# Fitting a minibinder to a bacterial DUF3800 domain-containing protein

We begin with a helical minibinder of 63 residues, which lays its first helix against a mostly helical surface of our target, a bacterial DUF3800 domain-containing protein.

Here is the starting design: MTPEERREFYKDQIVDLFMIAVRKGEDFDAEGGERLVAEFLRQNPGATEEEARRALREVFADL

And here is the target: MWYLYLDESGDLGFDFVNKKPSRFFTISILALSSQSANKQLINAVKKTLKRKLNRKKNKKRFIHELKGSSTALEVKKYFYDQVKNIKFGIYSITLNKKRVFEQLTKEKDRVYNFIAKQVLDAIPFEKADETRIELIVDKSKGKMGARGFNEYIKKQLGARINPKTPLDIYHWDSQNTHGLQASDLFCWGIFQKYERRKEDWYKIYKDKTNFESLYLA

Predicted complex (target, then binder):
């Protein structure tokens, strides 16, 4: 059984004249091929929240979510030490947005869907004895048409997957989904490498990056 | 598939082919548009040339 947690970092803004969009856009998928690995990953997020972000009982502010952009490097290391020996892979594509904006700025959802499909294509589903694939996407980040995404992914990916293998796509809230929170940490680290040339977090987990490509280098 | 769903699918195909072509370093000019139409029709044998060109125009409104 595959557990796939899809996240993105950066934005799909292309107005570099009047706004300050990111230069890059990253989609990453955290992929686990067993229920045991998935459970251990979820427990690592829970333990990190409890032990590193909500340790003191008299603390009035409770942190409900582990986020890449707001989590200190030492806390990321604590999380990673718990999962470094679990079997999982990170698959990502980063898009150079300036190479797209003149030709295709009106179809952001289709660009998103295309990049997501290209990342999914890199995952070796055919190598696993799996009976199901669960793709979990953060609904709070996408005001995009979730129906259009699901239809596109099922149409484009379904022809490449065994017809007997169910593909279920869930749009869940990351505040209630610890796997999405873990995915957010890794996606942010890859994005920071491209957008800011900051690799301190990326270097720690890069051995788990099974696929990483820069689209439109 | 409804006619509306087919039109949306064809626009998805045009965007996909464009992204692939640009990665290969292909220019998107008049000849690039014709290459996209030709590739679209090869990958979608049930589609007409009019459907391909409509999808191209709808995705790239000013081309």
């Amino acid at each position: 059984m595959w557990y796939l947690y899809l996240d993105e970092s950066g934005d799909l803004g292309f107005d570099f004249v009047n706004k300050k969009p990111s230069r890059f856009f990253t989609i990453s998928i955290l992929a686990l091929s067993s229920q045991s690995a998935n459970k251990q990953l979820i427990n690592a997020v829970k333990k990190t929240l409890k032990r590193k972000l909500n340790r003191k009982k008299n603390k009035k502010r409770f942190i409900h979510e582990l986020k890449g952009s707001s989590t200190a490097l030492e806390v990321k290391k604590y999380f990673y030490d718990q999962v470094k020996n679990i079997k999982f892979g990170i698959y990502s594509i980063t898009l150079n947005k300036k190479r797209v904006f003149e030709q295709l700025t009106k179809e952001k959802d289709r660009v998103y869907n295309f990049i997501a499909k290209q990342v999914l294509d890199a995952i070796p589903f055919e190598k696993a004895d799996e009976t199901r694939i669960e793709l979990i996407v953060d609904k709070s980040k996408g005001k995009m048409g979730a129906r259009g995404f699901n239809e596109y992914i099922k149409k484009q990916l379904g022809a490449r997957i065994n017809p007997k293998t169910p593909l279920d796509i869930y749009h869940w809230d990351s505040q209630n989904t610890h796997g999405l929170q873990a995915s957010d940490l890794f996606c942010w680290g890859i994005f920071q490498k491209y957008e800011r040339r900051k690799e301190d977090w990326y270097k720690i987990y890069k051995d788990k990056t099974n696929f990483e490509s820069l689209y439109l280098a | 598939m409804t006619p509306e769903e087919r039109r949306e699918f064809y626009k998805d195909q045009i965007v996909d082919l464009f992204m692939i072509a640009v990665r290969k370093g292909e220019d998107f000019d008049a000849e690039g548009g014709e290459r996209l139409v030709a590739e679209f029709l090869r990958q979608n044998p049930g589609a007409t040339e009019e459907e391909a060109r409509r999808a191209l125009r709808e995705v790239f409104a000013d081309l």

Follow the binder's first helix with me. Early on, E8 and D12 form salt bridges with target R110. In the middle, V15 and F18 lean on target L104, while D16 hydrogen-bonds to target Y152. Farther along, M19 and I20 meet target F114, and R23 lies against target Y215. From a loop near the binder's end, F60 reaches target Q103 and L104.

Every structure, and every gain, loss or lack of change, is estimated by computation rather than measured. Each trial mutates the best design so far, which we call the parent sequence, and is compared with it.

## The face of the first helix

Our first trial is I20T, at a binder isoleucine that rests on target F114. Predicted binding is essentially unchanged, so the parent sequence stays. Threonine only grazes target F114 and Y215, while binder Q13 picks up a hydrogen bond to target Q156. Close packing here may be dispensable.

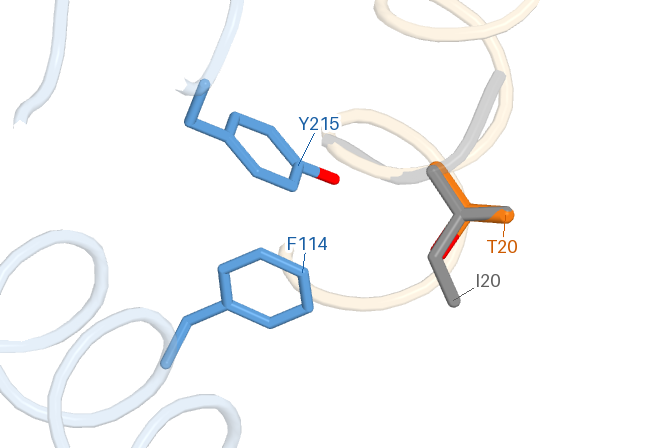
I20T beside target F114 and Y215, with the old side chain in gray, the new one in orange and target residues in blue. Here and below, any dashes link polar atoms that lie close in one sampled model; the text goes by what most predictions agree on, which may be fewer bonds.

Next comes Q13Y, where the binder's glutamine just brushes target Q156. The variant comes out far behind in the prediction. It has no reliable bound pose, so we can only suspect that the bulky ring is hard to accommodate.

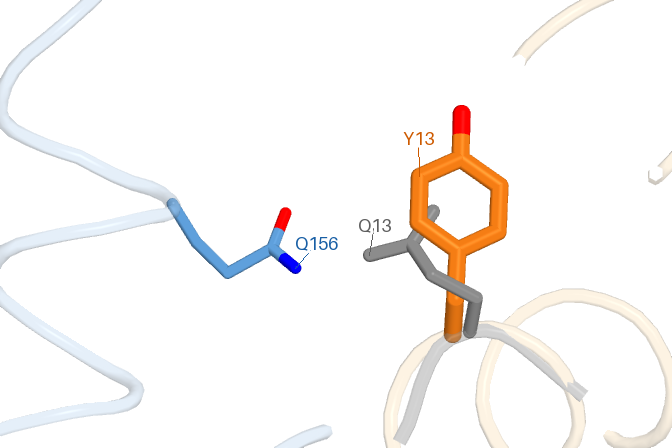
Q13Y overlaid on the parent's pose, near target Q156.

R23F replaces a binder arginine that hydrogen-bonds to target S213 and lies along target Y215. Predicted binding is sharply reduced, and the binder's placement becomes uncertain. Perhaps a rigid ring cannot stand in for a flexible chain with a polar tip.

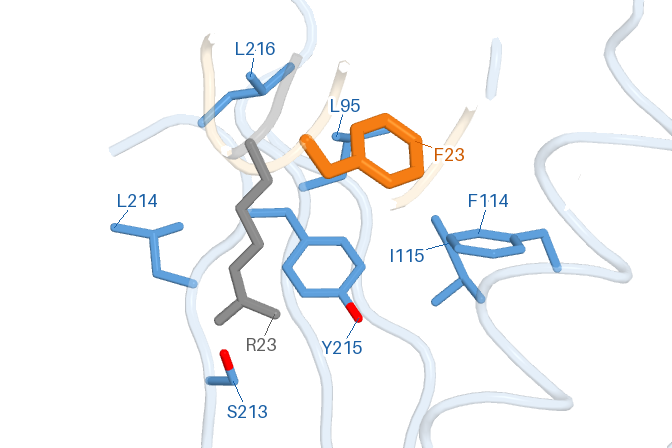
R23F with target residues including F114, S213 and Y215.

Now consider D12N. This binder aspartate pairs with target R110 and sits against target Y152. The variant is expected to be a much weaker binder, and no dependable pose emerges. Asparagine keeps roughly the same shape but is neutral, which points to the lost charge.

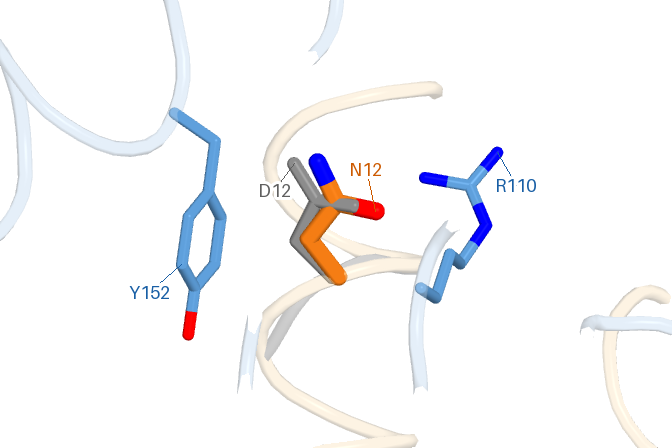
D12N overlaid on the parent's pose, near target R110 and Y152.

## Around target F101, L104 and E107

F28M takes us to a binder loop, where the phenylalanine has no consistent contact with the target. Predicted binding is improved, and F28M joins the parent sequence. Methionine lightly touches target F101, and binder D62 now meets target K106. Such modest contacts hardly explain the gain, which may be indirect.

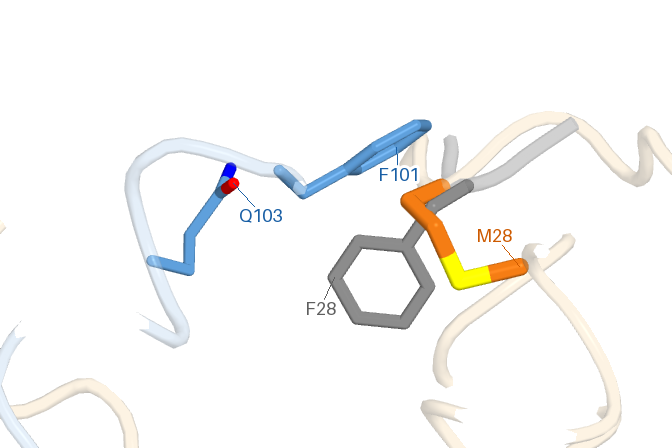
F28M near target F101 and Q103.

Back on the binder's first helix, V15E changes a valine nestled among target L104, E107 and R110. This one falls far behind in the prediction, with no trustworthy pose. You might imagine glutamate pairing with the arginine, but it probably also puts a negative charge against a leucine and beside another glutamate.

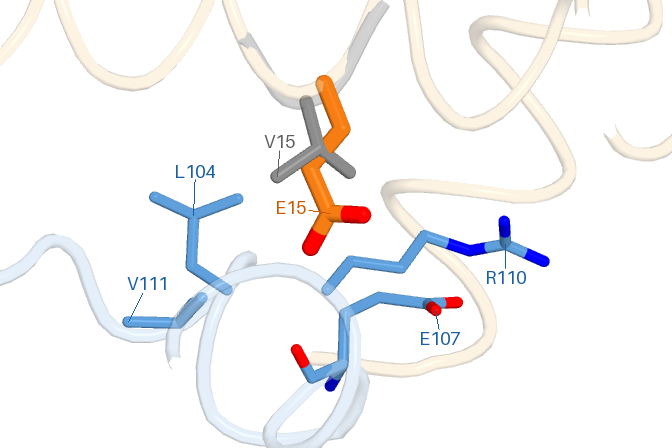
V15E overlaid on the parent's pose, among target L104, E107, R110 and V111.

On the binder's third helix, V59L alters a valine that skims target Q103 and E107. Predicted binding is greatly reduced, and the complex cannot be modelled with confidence. Those faint contacts don't explain it, though leucine might disturb the binder's own packing.

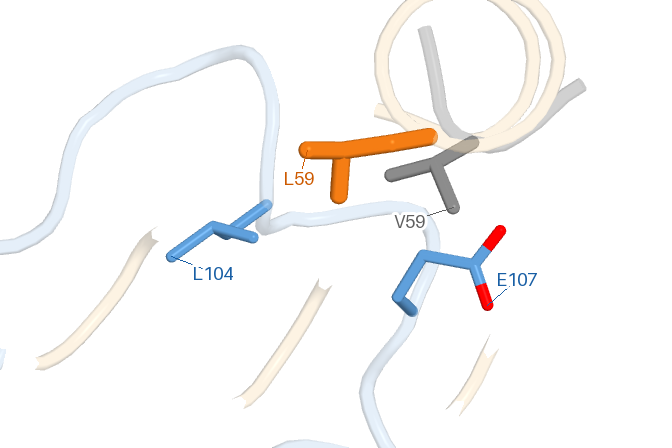
V59L overlaid on the parent's pose, near target L104 and E107.

With F18H, we change a binder ring that presses on target F101 and L104. The variant comes out ahead in the prediction, and we carry it forward alongside F28M. Histidine keeps those neighbors, binder F60 gains contact with target F101, and binder D62 leaves target K106. A smaller, more polar side chain may let the surrounding surface settle better.

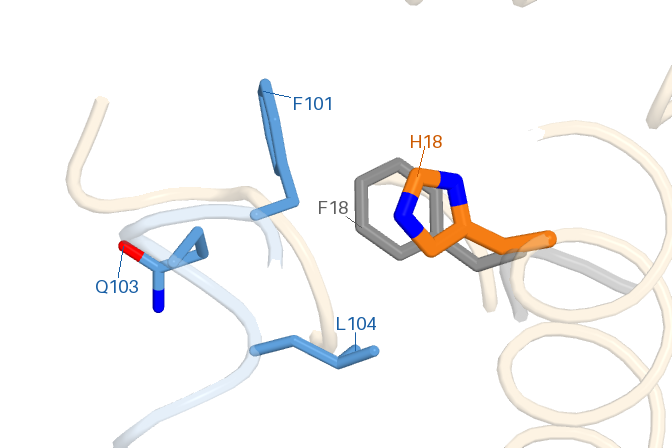
F18H beside target F101, Q103 and L104.

## Around target R110 and F114

D12L returns us to the binder's aspartate, which in this parent sequence forms salt bridges with target R110 and R147 and touches target Y152. We get a large drop in predicted binding and no credible pose. Leucine, like asparagine, cannot form a salt bridge, so charge is again the likely issue.

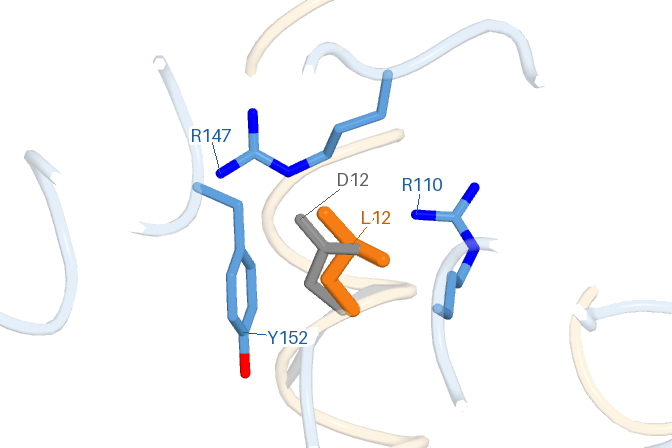
D12L overlaid on the parent's pose, near target R110, R147 and Y152.

What about I20F, which swaps the binder's isoleucine on target F114 for a ring? Predicted binding stays about level, and we keep isoleucine. Phenylalanine contacts target F114 and extends to target Q118. Taken with the threonine result, this suggests a tolerant position where extra contact buys little.

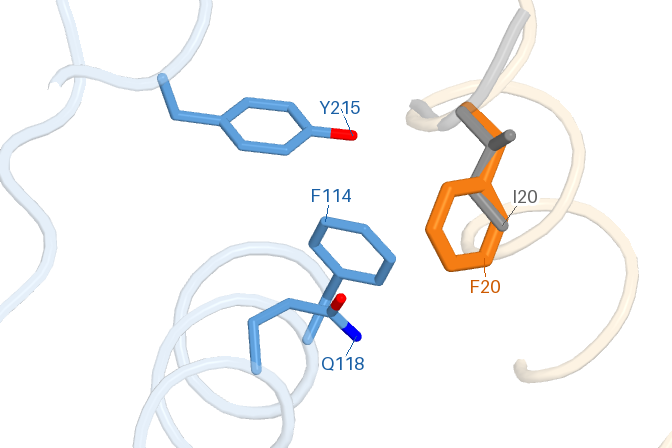
I20F beside target F114, Q118 and Y215.

E8D shortens a binder glutamate linked to target R110 by a salt bridge and a backbone hydrogen bond. The prediction is roughly a tie, so glutamate stays. Aspartate preserves those links, suggesting that either length will serve. Elsewhere, binder E5 is no longer near the like charge of target E151, and binder Q13 loses its hydrogen bond to target Q156.

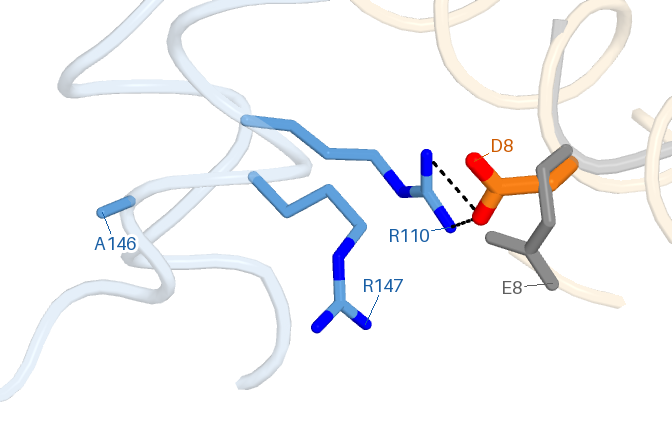
E8D near target R110, A146 and R147.

M19W changes a binder methionine tucked against target L104, F114 and Y215, with a backbone hydrogen bond to that tyrosine. A far weaker binder is expected, and its position on the target is unresolved. Tryptophan may simply be too large for the space.

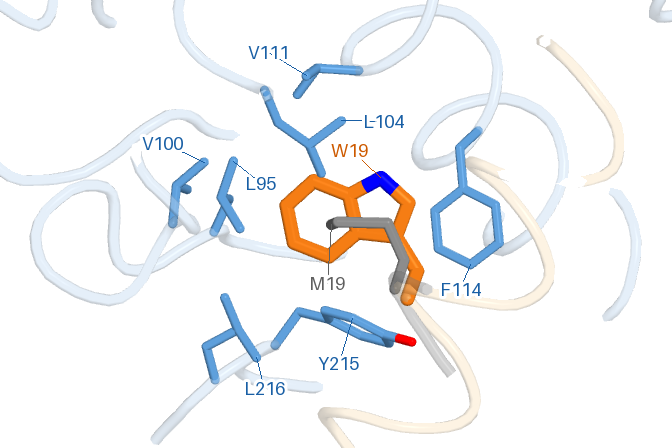
M19W among target residues including L104, V111, F114 and Y215.

M19Y puts a smaller aromatic in place of that same methionine. It too lands far behind in the prediction, without a settled pose. The likely lesson is that this hollow suits a slim, flexible side chain better than a rigid ring.

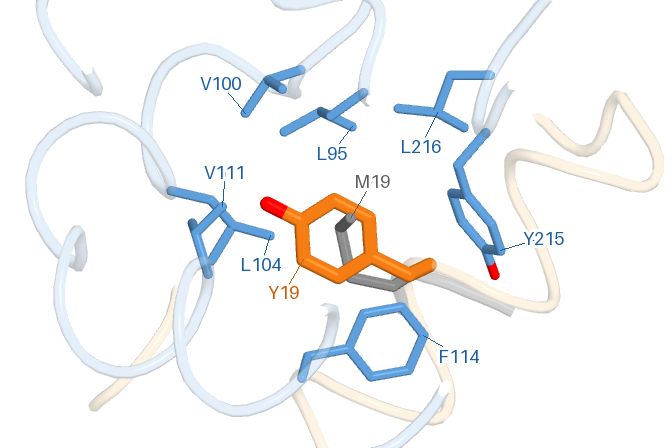
M19Y among target residues including L104, V111, F114 and Y215.

## The binder's first helix and loops

H18S trims the binder histidine that lies on target F101 and L104. The variant is expected to be a stronger binder, and it becomes the parent sequence. Serine retains those contacts, while binder V15, M19 and V22 gain packing against target E107, V111 and F101, respectively. From phenylalanine to histidine to serine, shedding bulk seems to let the helix seat more snugly.

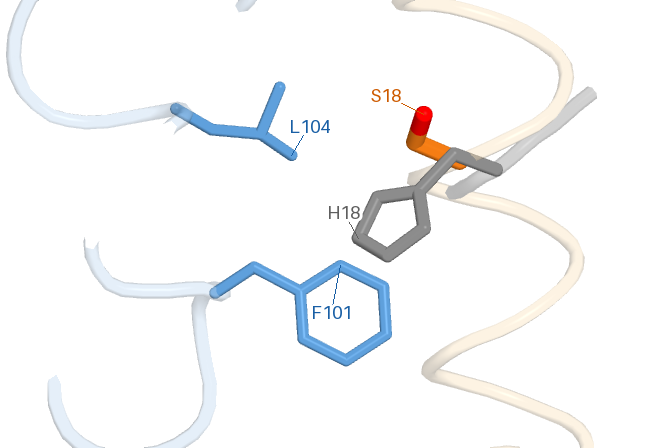
H18S beside target F101 and L104.

N44T changes a binder loop residue that makes no lasting contact with the target. Predicted binding is about unchanged, and the mutation is left out. Threonine also stays clear of the interface, presumably why it matters so little.

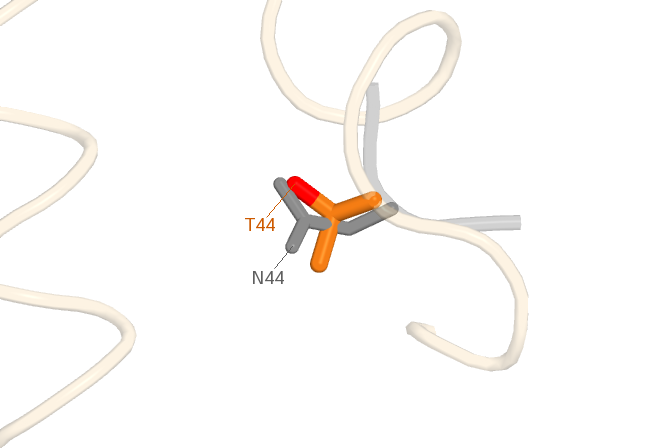
N44T, with no target residue close enough to be drawn.

D12W places a large ring where the binder's aspartate engages target R110 and Y152. Predicted binding is much reduced. Here we do have a pose: tryptophan lies against the same residues, but the salt bridge is gone. As with asparagine and leucine, a neutral side chain apparently cannot replace the acid.

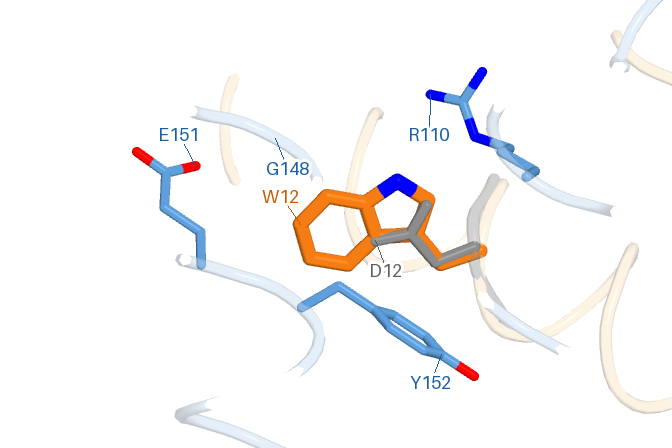
D12W near target R110, G148, E151 and Y152.

F60V shrinks a binder loop residue that spans target F101, Q103 and L104. The variant comes out about even in the prediction, so phenylalanine remains. Valine holds on to target Q103 only, and binder S18 loses contact with target F101. The ring's wider reach appears to add little.

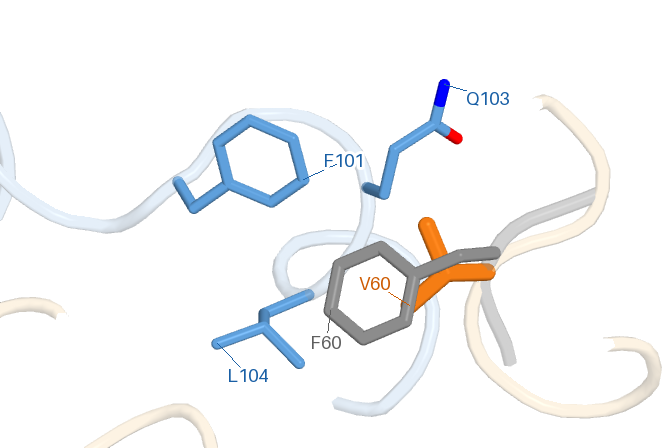
F60V beside target F101, Q103 and L104.

## The whole interface

Our best design is F28M+F18S, with the serine reached by way of histidine. It comes out far ahead of the starting design in the prediction, and its interface is modelled with confidence.

Here is its sequence: MTPEERREFYKDQIVDLSMIAVRKGEDMDAEGGERLVAEFLRQNPGATEEEARRALREVFADL

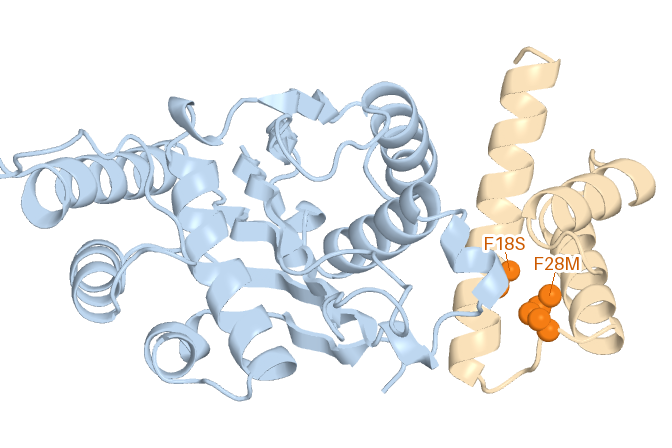
The final complex, with the target in pale blue, the binder in pale orange and side chains that differ from the start as orange spheres.

So what does this target want? The predictions favor a binder helix with aspartate at position 12 facing target R110, a compact nonpolar residue at 15 against target L104, and a flexible methionine at 19 beside target F114 and Y215. They favor a small side chain such as serine at 18, and prefer arginine at 23 and methionine at 28 to phenylalanine. Binder D16 and V22 also sit in the modelled interface, but no trial tests them.

The binder has some freedom at positions 20, 44 and 60, and either acid serves at 8. To preserve predicted binding, avoid neutralizing position 12, putting an acid at 15, introducing aromatic rings at 13, 19 or 23, or enlarging the valine at 59 to leucine.